# Reading a Two-Helix Binder Against a DUF4145 Domain

The target is the DUF4145 domain-containing protein from Streptosporangiaceae.

Target sequence: MQIWPARTIRELPSEVPEPIRDRFQEGSRCEGAAAYRGAAAMYRAAVEELCKERGATNYKLYDKIEELRGQLDGDLIFDLHETRMLGNDSVHDGLTYSPEEVANVAELIVEMTQTLYIEPAKKAAMREARKQRREAHKNGESPADS

Starting binder sequence: MSREERREEFIERLEEALEKLRPVTAAFSKYYEELEDEADDDDDDRELLRILLIIIIGLMRAYRALRKLKKRLEAQ

This is the structural model for those sequences.
Amino acid sequence: MQIWPARTIRELPSEVPEPIRDRFQEGSRCEGAAAYRGAAAMYRAAVEELCKERGATNYKLYDKIEELRGQLDGDLIFDLHETRMLGNDSVHDGLTYSPEEVANVAELIVEMTQTLYIEPAKKAAMREARKQRREAHKNGESPADS
Amino acid sequence: MSREERREEFIERLEEALEKLRPVTAAFSKYYEELEDEADDDDDDRELLRILLIIIIGLMRAYRALRKLKKRLEAQ
Repeated sequence: MQIWPARTIRELPSEVPEPIRDRFQEGSRCEGAAAYRGAAAMYRAAVEELCKERGATNYKLYDKIEELRGQLDGDLIFDLHETRMLGNDSVHDGLTYSPEEVANVAELIVEMTQTLYIEPAKKAAMREARKQRREAHKNGESPADS
Repeated sequence: MSREERREEFIERLEEALEKLRPVTAAFSKYYEELEDEADDDDDDRELLRILLIIIIGLMRAYRALRKLKKRLEAQ
């Protein structure tokens, strides 16, 4: 599938649920068109969809992220709040959303989705491989032979 | 001390910094949210929110940079 019309549209891999990817891709299209307020809004919507996918139900994004605190590790909770705060209109009093700030939000979303969706799938595969190696060692090699 | 030993000691300092920054940033963020929920169009409240936000953003950027530096040093 070709990406049209922009050649540099950001994408998330298929392991990331579609509601998150859909918002993120719309944010990326806005970014490519230099519509930075729109890009920031869509990237924040992607983060909100991410929180909902993880089970958060509170109305405010701050409270959604805090709802996930017991479920997600502290670094990830910190990243979610960073994306929330970087998109805050109070920081951008006046005109406000620079290309660099929008790109930073997009990169944080990519990193968070790697942690939440891609790395767990990779770890599960590695855990299975280690389990199979451990079973092979148990059957063919004994630590007590020294 | 060897270069490797200095690197390993510095990684420990990075871990300590990260552990200390998390609760501080969370406390500032919590206070910001509470004040924002209550804020009127009052100049004093607006100035407090602005100062807090500058501090919070700085803390978050430092935290991310420290995490990235730690990961880079650990990969060496």

Every rise, fall and tie described below, like every structure, is a computational estimate and not a laboratory measurement.

## Helix 1 beside K60, Y62 and R84

The first candidate carried one substitution in the binder's helix 1, E33->I. It scored below the parent sequence, meaning the best design so far, which was therefore kept. In the parent, the binder's E33 formed salt bridges with the target's K60 and R84 and lay against the target's Y62. With isoleucine there, the model gave no dependable placement for the side chain. A likely reason is charge: isoleucine cannot pair with two basic residues.

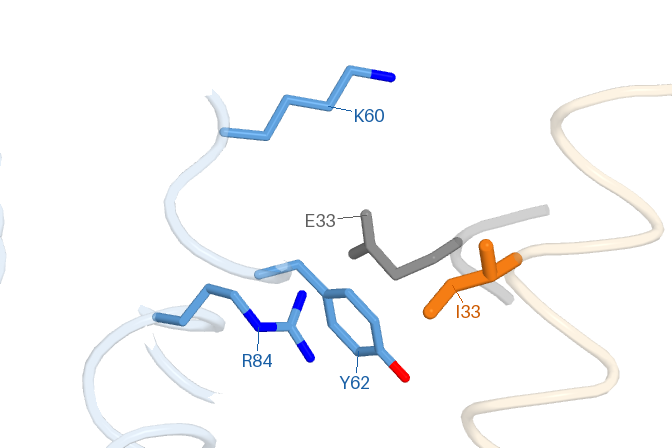
Binder substitution E33->I near target residues K60, Y62 and R84, with the old side chain in gray, the new one in orange and the target's residues in blue. Only one of the repeated predictions is pictured each time, with dashes for its possible hydrogen bonds; the text counts only contacts that most of the models share.

## Helix 2 beside E82 and L108

The next candidate changed two neighbors in the binder's helix 2, R61->M and R64->N. It scored level with the parent sequence, which stayed in place. R61 had made only light contact with the target, while R64 had a salt bridge to the target's E82 and packed on its L108. The new M61 rested on target residues E100, E101 and N104, and N64 hydrogen-bonded to N104. Nearby binder residues R67, K68 and K71 also picked up salt bridges to target acids E107 and E111, while M60 lost its packing on F78. These gains and losses may have offset each other.

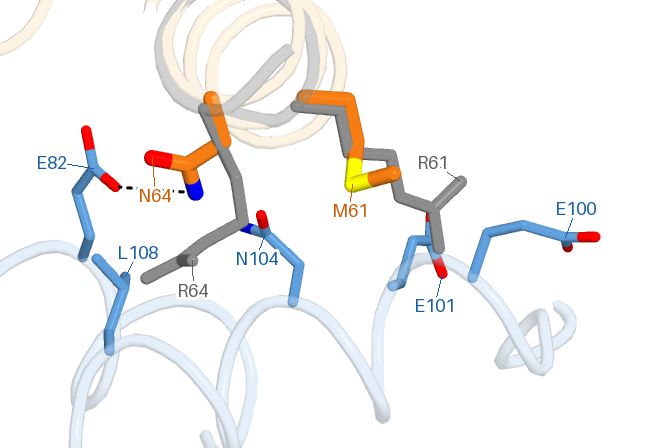
Binder substitutions R61->M and R64->N near target residues E82, E100, E101, N104 and L108, with the old binder laid onto the new pose.

## Helix 1 from F78 to N88

Two helix 1 substitutions came next, A26->Y and K30->R. This candidate scored above the parent sequence and replaced it. The binder's A26 had made no lasting contact, whereas Y26 packed on the target's R69 and F78 and hydrogen-bonded to the backbone of F78. Position 30 changed little, with lysine and arginine each only grazing the target's Y62. The larger side chain reaching F78 may have helped, but the two substitutions were not separated.

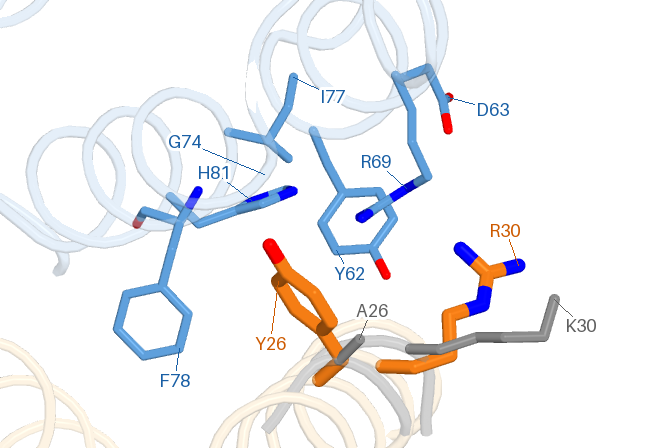
Binder substitutions A26->Y and K30->R near target residues Y62, D63, R69, G74, I77, F78 and H81.

From that new parent, a candidate took the single substitution Y32->F, also in helix 1. It scored about the same, so the parent sequence was kept. The binder's Y32 had hydrogen-bonded to the target's N88; F32 gave that up and packed on M85 and N88 instead. Losing a polar contact and gaining a greasy one plausibly balanced out.

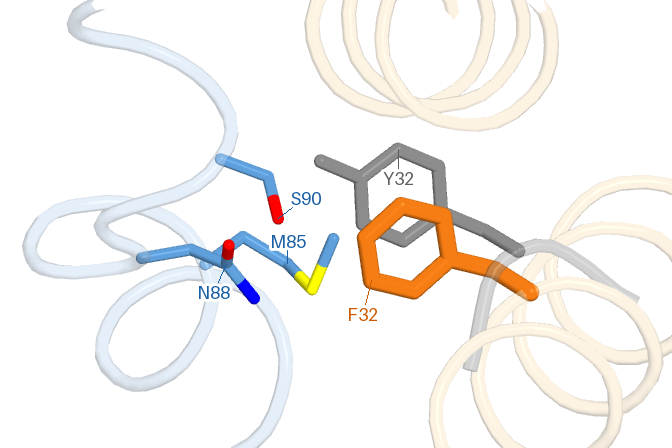
Binder substitution Y32->F near target residues M85, N88 and S90.

Next came R30->V together with E33->L. The candidate scored far below the parent sequence and was dropped. R30 had barely met the target's Y62, but E33 still held its salt bridges to K60 and R84 and its packing on Y62. Neither new side chain was placed with any certainty. The lost negative charge at position 33 probably contributed, as it may have with isoleucine, though the share due to V30 is unknown.

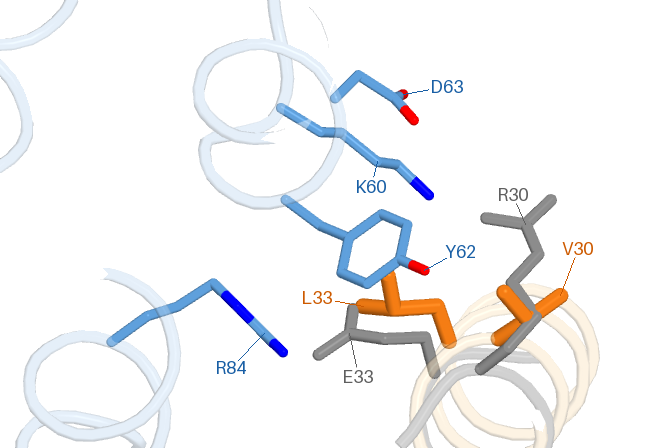
Binder substitutions R30->V and E33->L near target residues K60, Y62, D63 and R84.

## The charged contacts at D75, K60 and R84

The following candidate paired E36->D in helix 1 with R67->D in helix 2. It scored below the parent sequence, which remained. The binder's E36 had hydrogen-bonded to the target's S90; the shorter D36 formed a salt bridge with K60 instead. R67 had packed on the target's D75 and formed salt bridges with D75 and D79, and D67 kept none of this. Placing an acid opposite two acids is the likelier source of trouble, but the pair was never split.

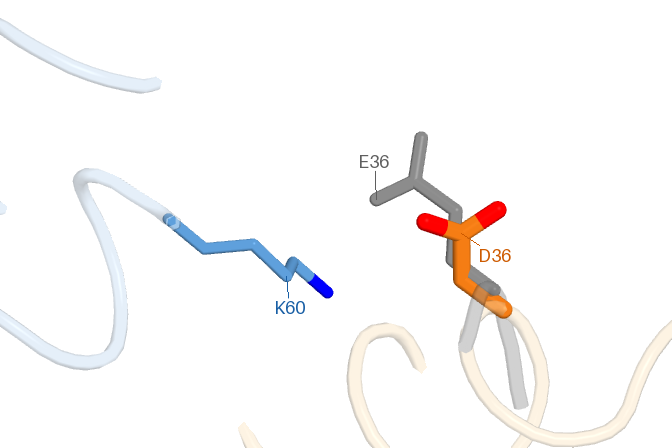
Binder substitution E36->D near target residue K60, with the old binder laid onto the new pose.

Position 33 was then tested alone again, with E33->Q. The candidate scored below the parent sequence and was not carried forward. This change was subtle: Q33 still packed on the target's Y62 and hydrogen-bonded to R84, but the salt bridges to K60 and R84 were gone. Glutamine is close to glutamate in size, so the missing charge is the natural suspect.

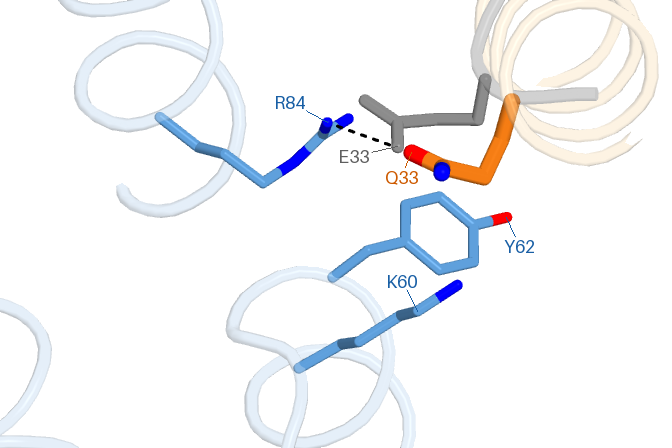
Binder substitution E33->Q near target residues K60, Y62 and R84.

Four substitutions arrived together in the next candidate: R22->H and S29->Q in helix 1, and I57->H and Y63->R in helix 2. It scored below the parent sequence, which was kept. The binder's R22 had packed on the target's G74 and F78 and bridged to D75; H22 kept only F78. Q29 held S29's hydrogen bond to R84 and added packing on H81. H57 gained packing on V91 and a hydrogen bond to E101, where I57 had made only light contact. R63 traded Y63's hydrogen bond to D75 for a salt bridge and still packed on F78. The whole binder also shifted, so the contacts do not show which change cost the most.

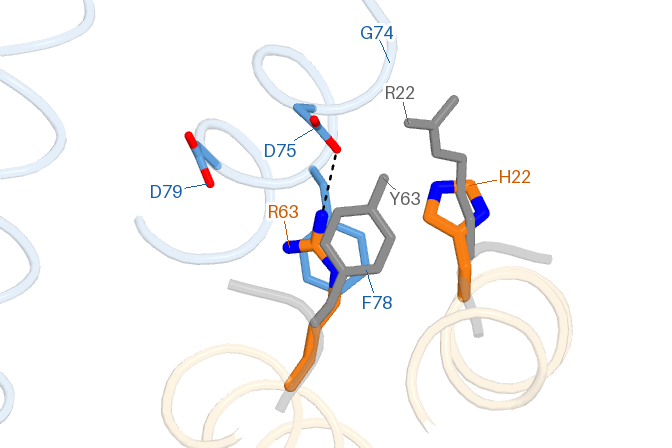
Binder substitutions R22->H and Y63->R near target residues G74, D75, F78 and D79.

## The hydrophobic center around M85 and V91

Another set of four followed: Y32->F and D37->F in helix 1, with L53->Y and M60->F in helix 2. This candidate scored above the parent sequence and took its place. F32 packed on the target's M85, N88 and V91, in place of Y32's hydrogen bond to N88. D37 had bridged to K60, and F37 made no lasting contact. L53 had packed only on V91; Y53 covered M85, V91 and H92 and hydrogen-bonded to E101. F60 kept M60's packing on F78, H81 and E82 but not on M85. Broader aromatic contact may explain part of the gain, although no single substitution can claim it.

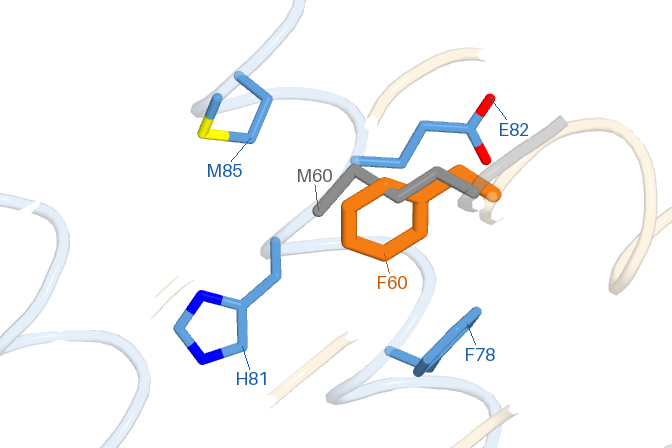
Binder substitution M60->F near target residues F78, H81, E82 and M85.

The next candidate returned to helix 1 with Y26->Q. Its score matched the parent sequence's closely, and the parent stayed. The binder's Y26 had packed on the target's F78 and H81; Q26 kept F78 only. Elsewhere, S29 gained a hydrogen bond to R84 and E33 a salt bridge to K60, while R22 lost its packing on G74. Contact with F78 evidently does not require an aromatic ring here, which may be why little changed.

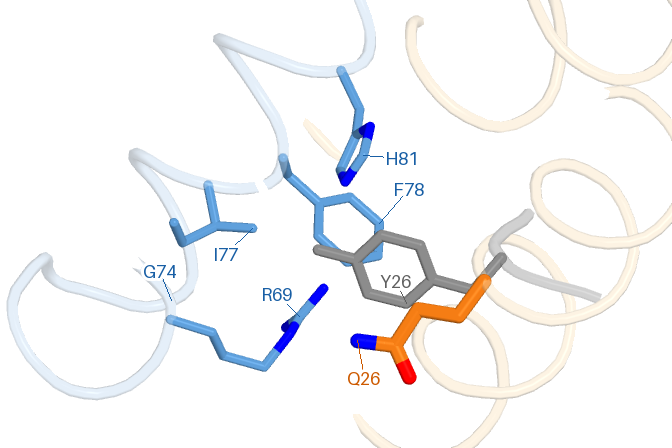
Binder substitution Y26->Q near target residues R69, G74, I77, F78 and H81.

A broader candidate combined E33->K in helix 1 with R50->V, Y53->V and I57->W in helix 2. It scored far below the parent sequence and was set aside. K33 still packed on the target's Y62 but exchanged the salt bridge to R84 for one to D63. Position 50 touched the target only lightly before and after. V53 kept V91 but lost M85, H92 and the hydrogen bond to E101. W57 actually gained contacts, packing on E82, M85, L86 and E101 and hydrogen-bonding to E101. Reversing the charge near R84 is one plausible cost among several tangled together.

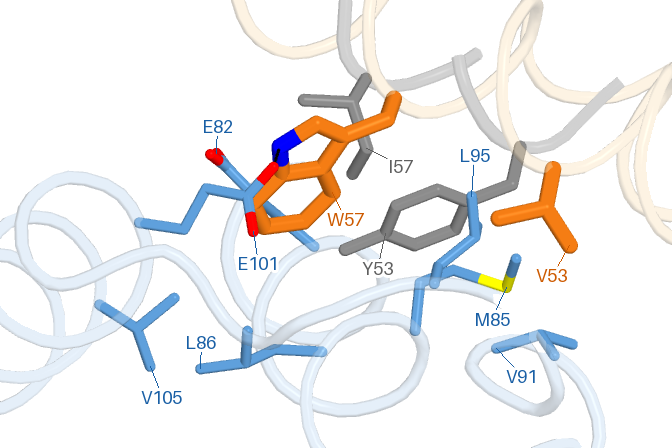
Binder substitutions Y53->V and I57->W near target residues E82, M85, L86, V91, L95, E101 and V105.

Then came E36->K in helix 1 with Y53->G, I57->L and G58->A in helix 2. The candidate scored below the parent sequence, which was retained. The binder's E36 had hydrogen-bonded to the target's N88 and S90, and K36 merely brushed N88. G53 lost nearly all of Y53's contact with M85, V91 and H92, along with the hydrogen bond to E101. L57 packed on M85 and V91 in place of I57's M85 and L86, and position 58 met nothing either way. Glycine's lack of a side chain probably hurt, but the group was tested only as a whole.

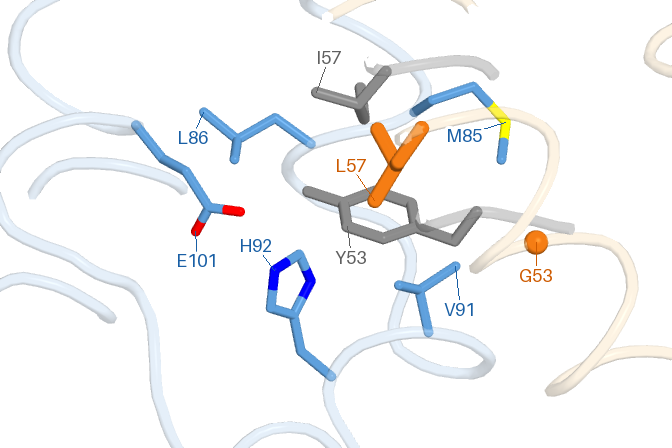
Binder substitutions Y53->G and I57->L near target residues M85, L86, V91, H92 and E101.

The next pair was E33->L in helix 1 and I56->Y in helix 2. The result fell far below the parent sequence, so nothing was carried over. L33 still packed on the target's Y62 and R84, but without the salt bridge to R84. Y56 packed on M85, just as I56 had. The lost charge at position 33 again fits the result, though Y56 may have added to the drop.

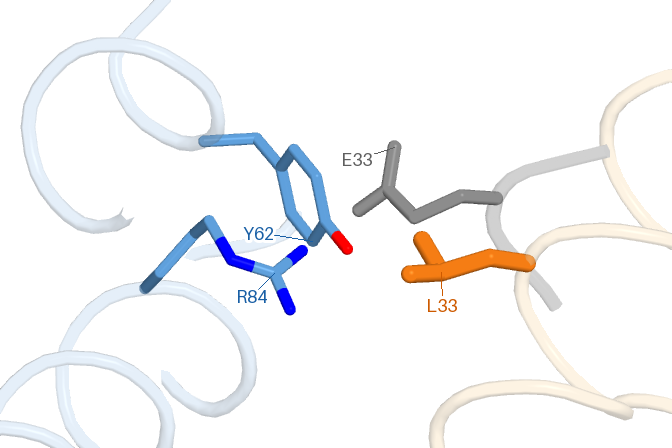
Binder substitution E33->L near target residues Y62 and R84.

A single helix 1 substitution followed, E36->A. It scored about level with the parent sequence, which was kept. The hydrogen bonds from the binder's E36 to the target's N88 and S90 disappeared, leaving A36 in faint contact with S90. Those polar contacts seem to have contributed little to the predicted binding.

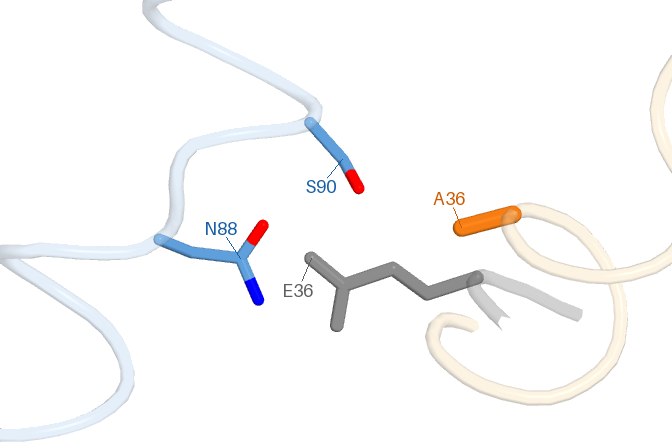
Binder substitution E36->A near target residues N88 and S90.

## Helix 2 beside L108 and E111

Attention returned to helix 2 with R64->F. This candidate scored above the parent sequence and became the new parent. The binder's R64 had bridged to the target's E82 and packed on L108. F64 gave up the salt bridge and packed on L108 and E111, while neighboring R61 formed its own salt bridge to E82 and packed on N104. A large aromatic side chain suits a hydrophobic neighbor such as L108, which may account for the gain.

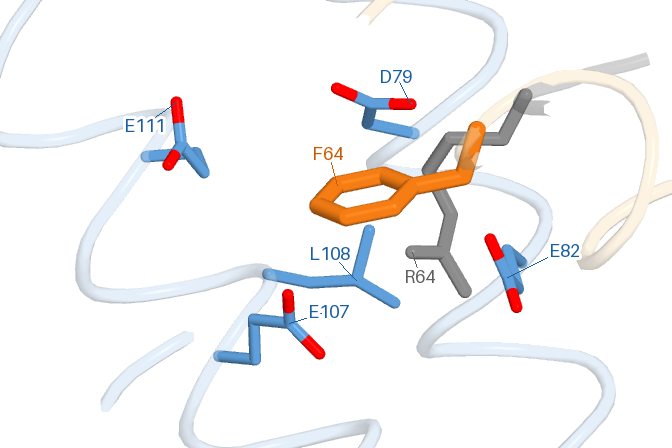
Binder substitution R64->F near target residues D79, E82, E107, L108 and E111.

The next candidate joined R22->S in helix 1 to F64->L in helix 2. It scored far below the parent sequence and was discarded. S22 lost R22's packing on the target's G74 and its salt bridge to D75, keeping only a light touch on F78. L64 lost L108 and E111 and just grazed E82. Leucine is hydrophobic but smaller than phenylalanine, so reduced reach is a fair guess at part of the loss, alongside the missing charge at position 22.

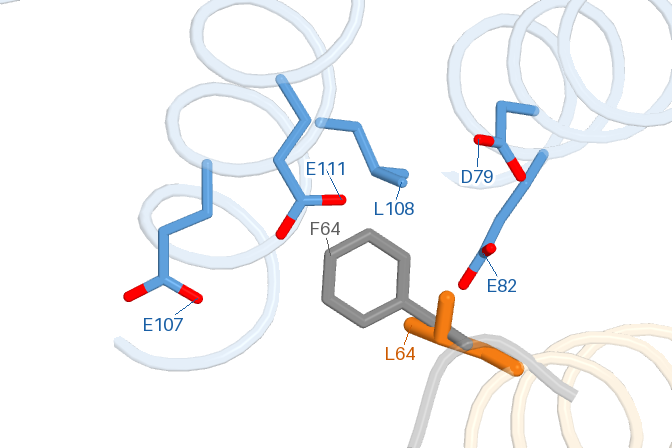
Binder substitution F64->L near target residues D79, E82, E107, L108 and E111.

One more candidate combined E33->H in helix 1 with R61->E in helix 2. It scored far below the parent sequence, which stood unchanged. H33 packed on the target's Y62 but lost the salt bridge to R84. R61 had bridged to E82 and E107 and both packed on and hydrogen-bonded to N104; E61 kept no lasting contact. Both substitutions removed favorable charge pairing, a probable cause that cannot be divided between them.

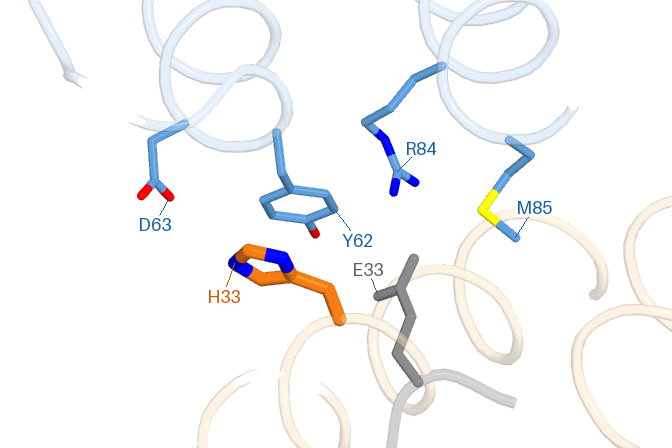
Binder substitution E33->H near target residues Y62, D63, R84 and M85.

## The finished interface

The best design overall was the R64->F candidate. It also carries Y26, R30, F32, F37, Y53 and F60 from the earlier gains, and it scored far above the starting binder.

Final binder sequence: MSREERREEFIERLEEALEKLRPVTYAFSRYFEELEFEADDDDDDRELLRILYIIIIGLFRAYFALRKLKKRLEAQ

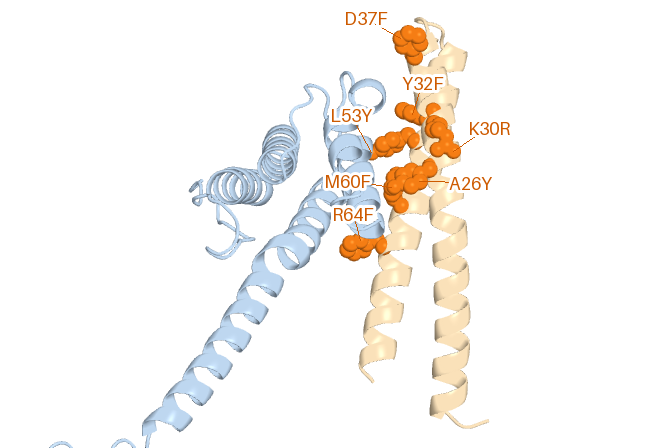
The whole final complex, with the target in pale blue, the binder in pale orange and the side chains that differ from the start shown as orange spheres.

## What this target wants from a binder

The clearest lesson sits at binder position 33, beside the target's R84, where the predictions favor glutamate. Isoleucine and glutamine each scored lower on their own, and leucine, lysine and histidine appeared only in candidates that fell far behind. Packing on Y62 did not make up for the lost acid.

Along helix 2, the predictions favor phenylalanine at position 64, against the target's L108 and E111. That gain was isolated; the loss with leucine was shared with a change at position 22. Around M85 and V91, they favor broad hydrophobic or aromatic cover from F32, Y53, I56 and I57, with F60 nearby on F78 and H81. This is less certain, because most of those positions changed only in groups, and tyrosine and phenylalanine tied at position 32 when compared directly.

The target's acids, D75, D79, E82 and E107, appear to suit arginine at binder positions 22, 61 and 67. Every candidate that replaced R22 or R67 scored lower, but always with other changes present. R61 was dispensable in an early pairing, before F64 was in place, and its swap to glutamate came in a losing pair.

Positions 26 and 36 look more forgiving: glutamine at 26 and alanine at 36 each left the score about level. What the predictions advise against is removing the acid at position 33, placing acids opposite the target's own acidic residues, and shrinking the side chains that cover M85, V91 and L108.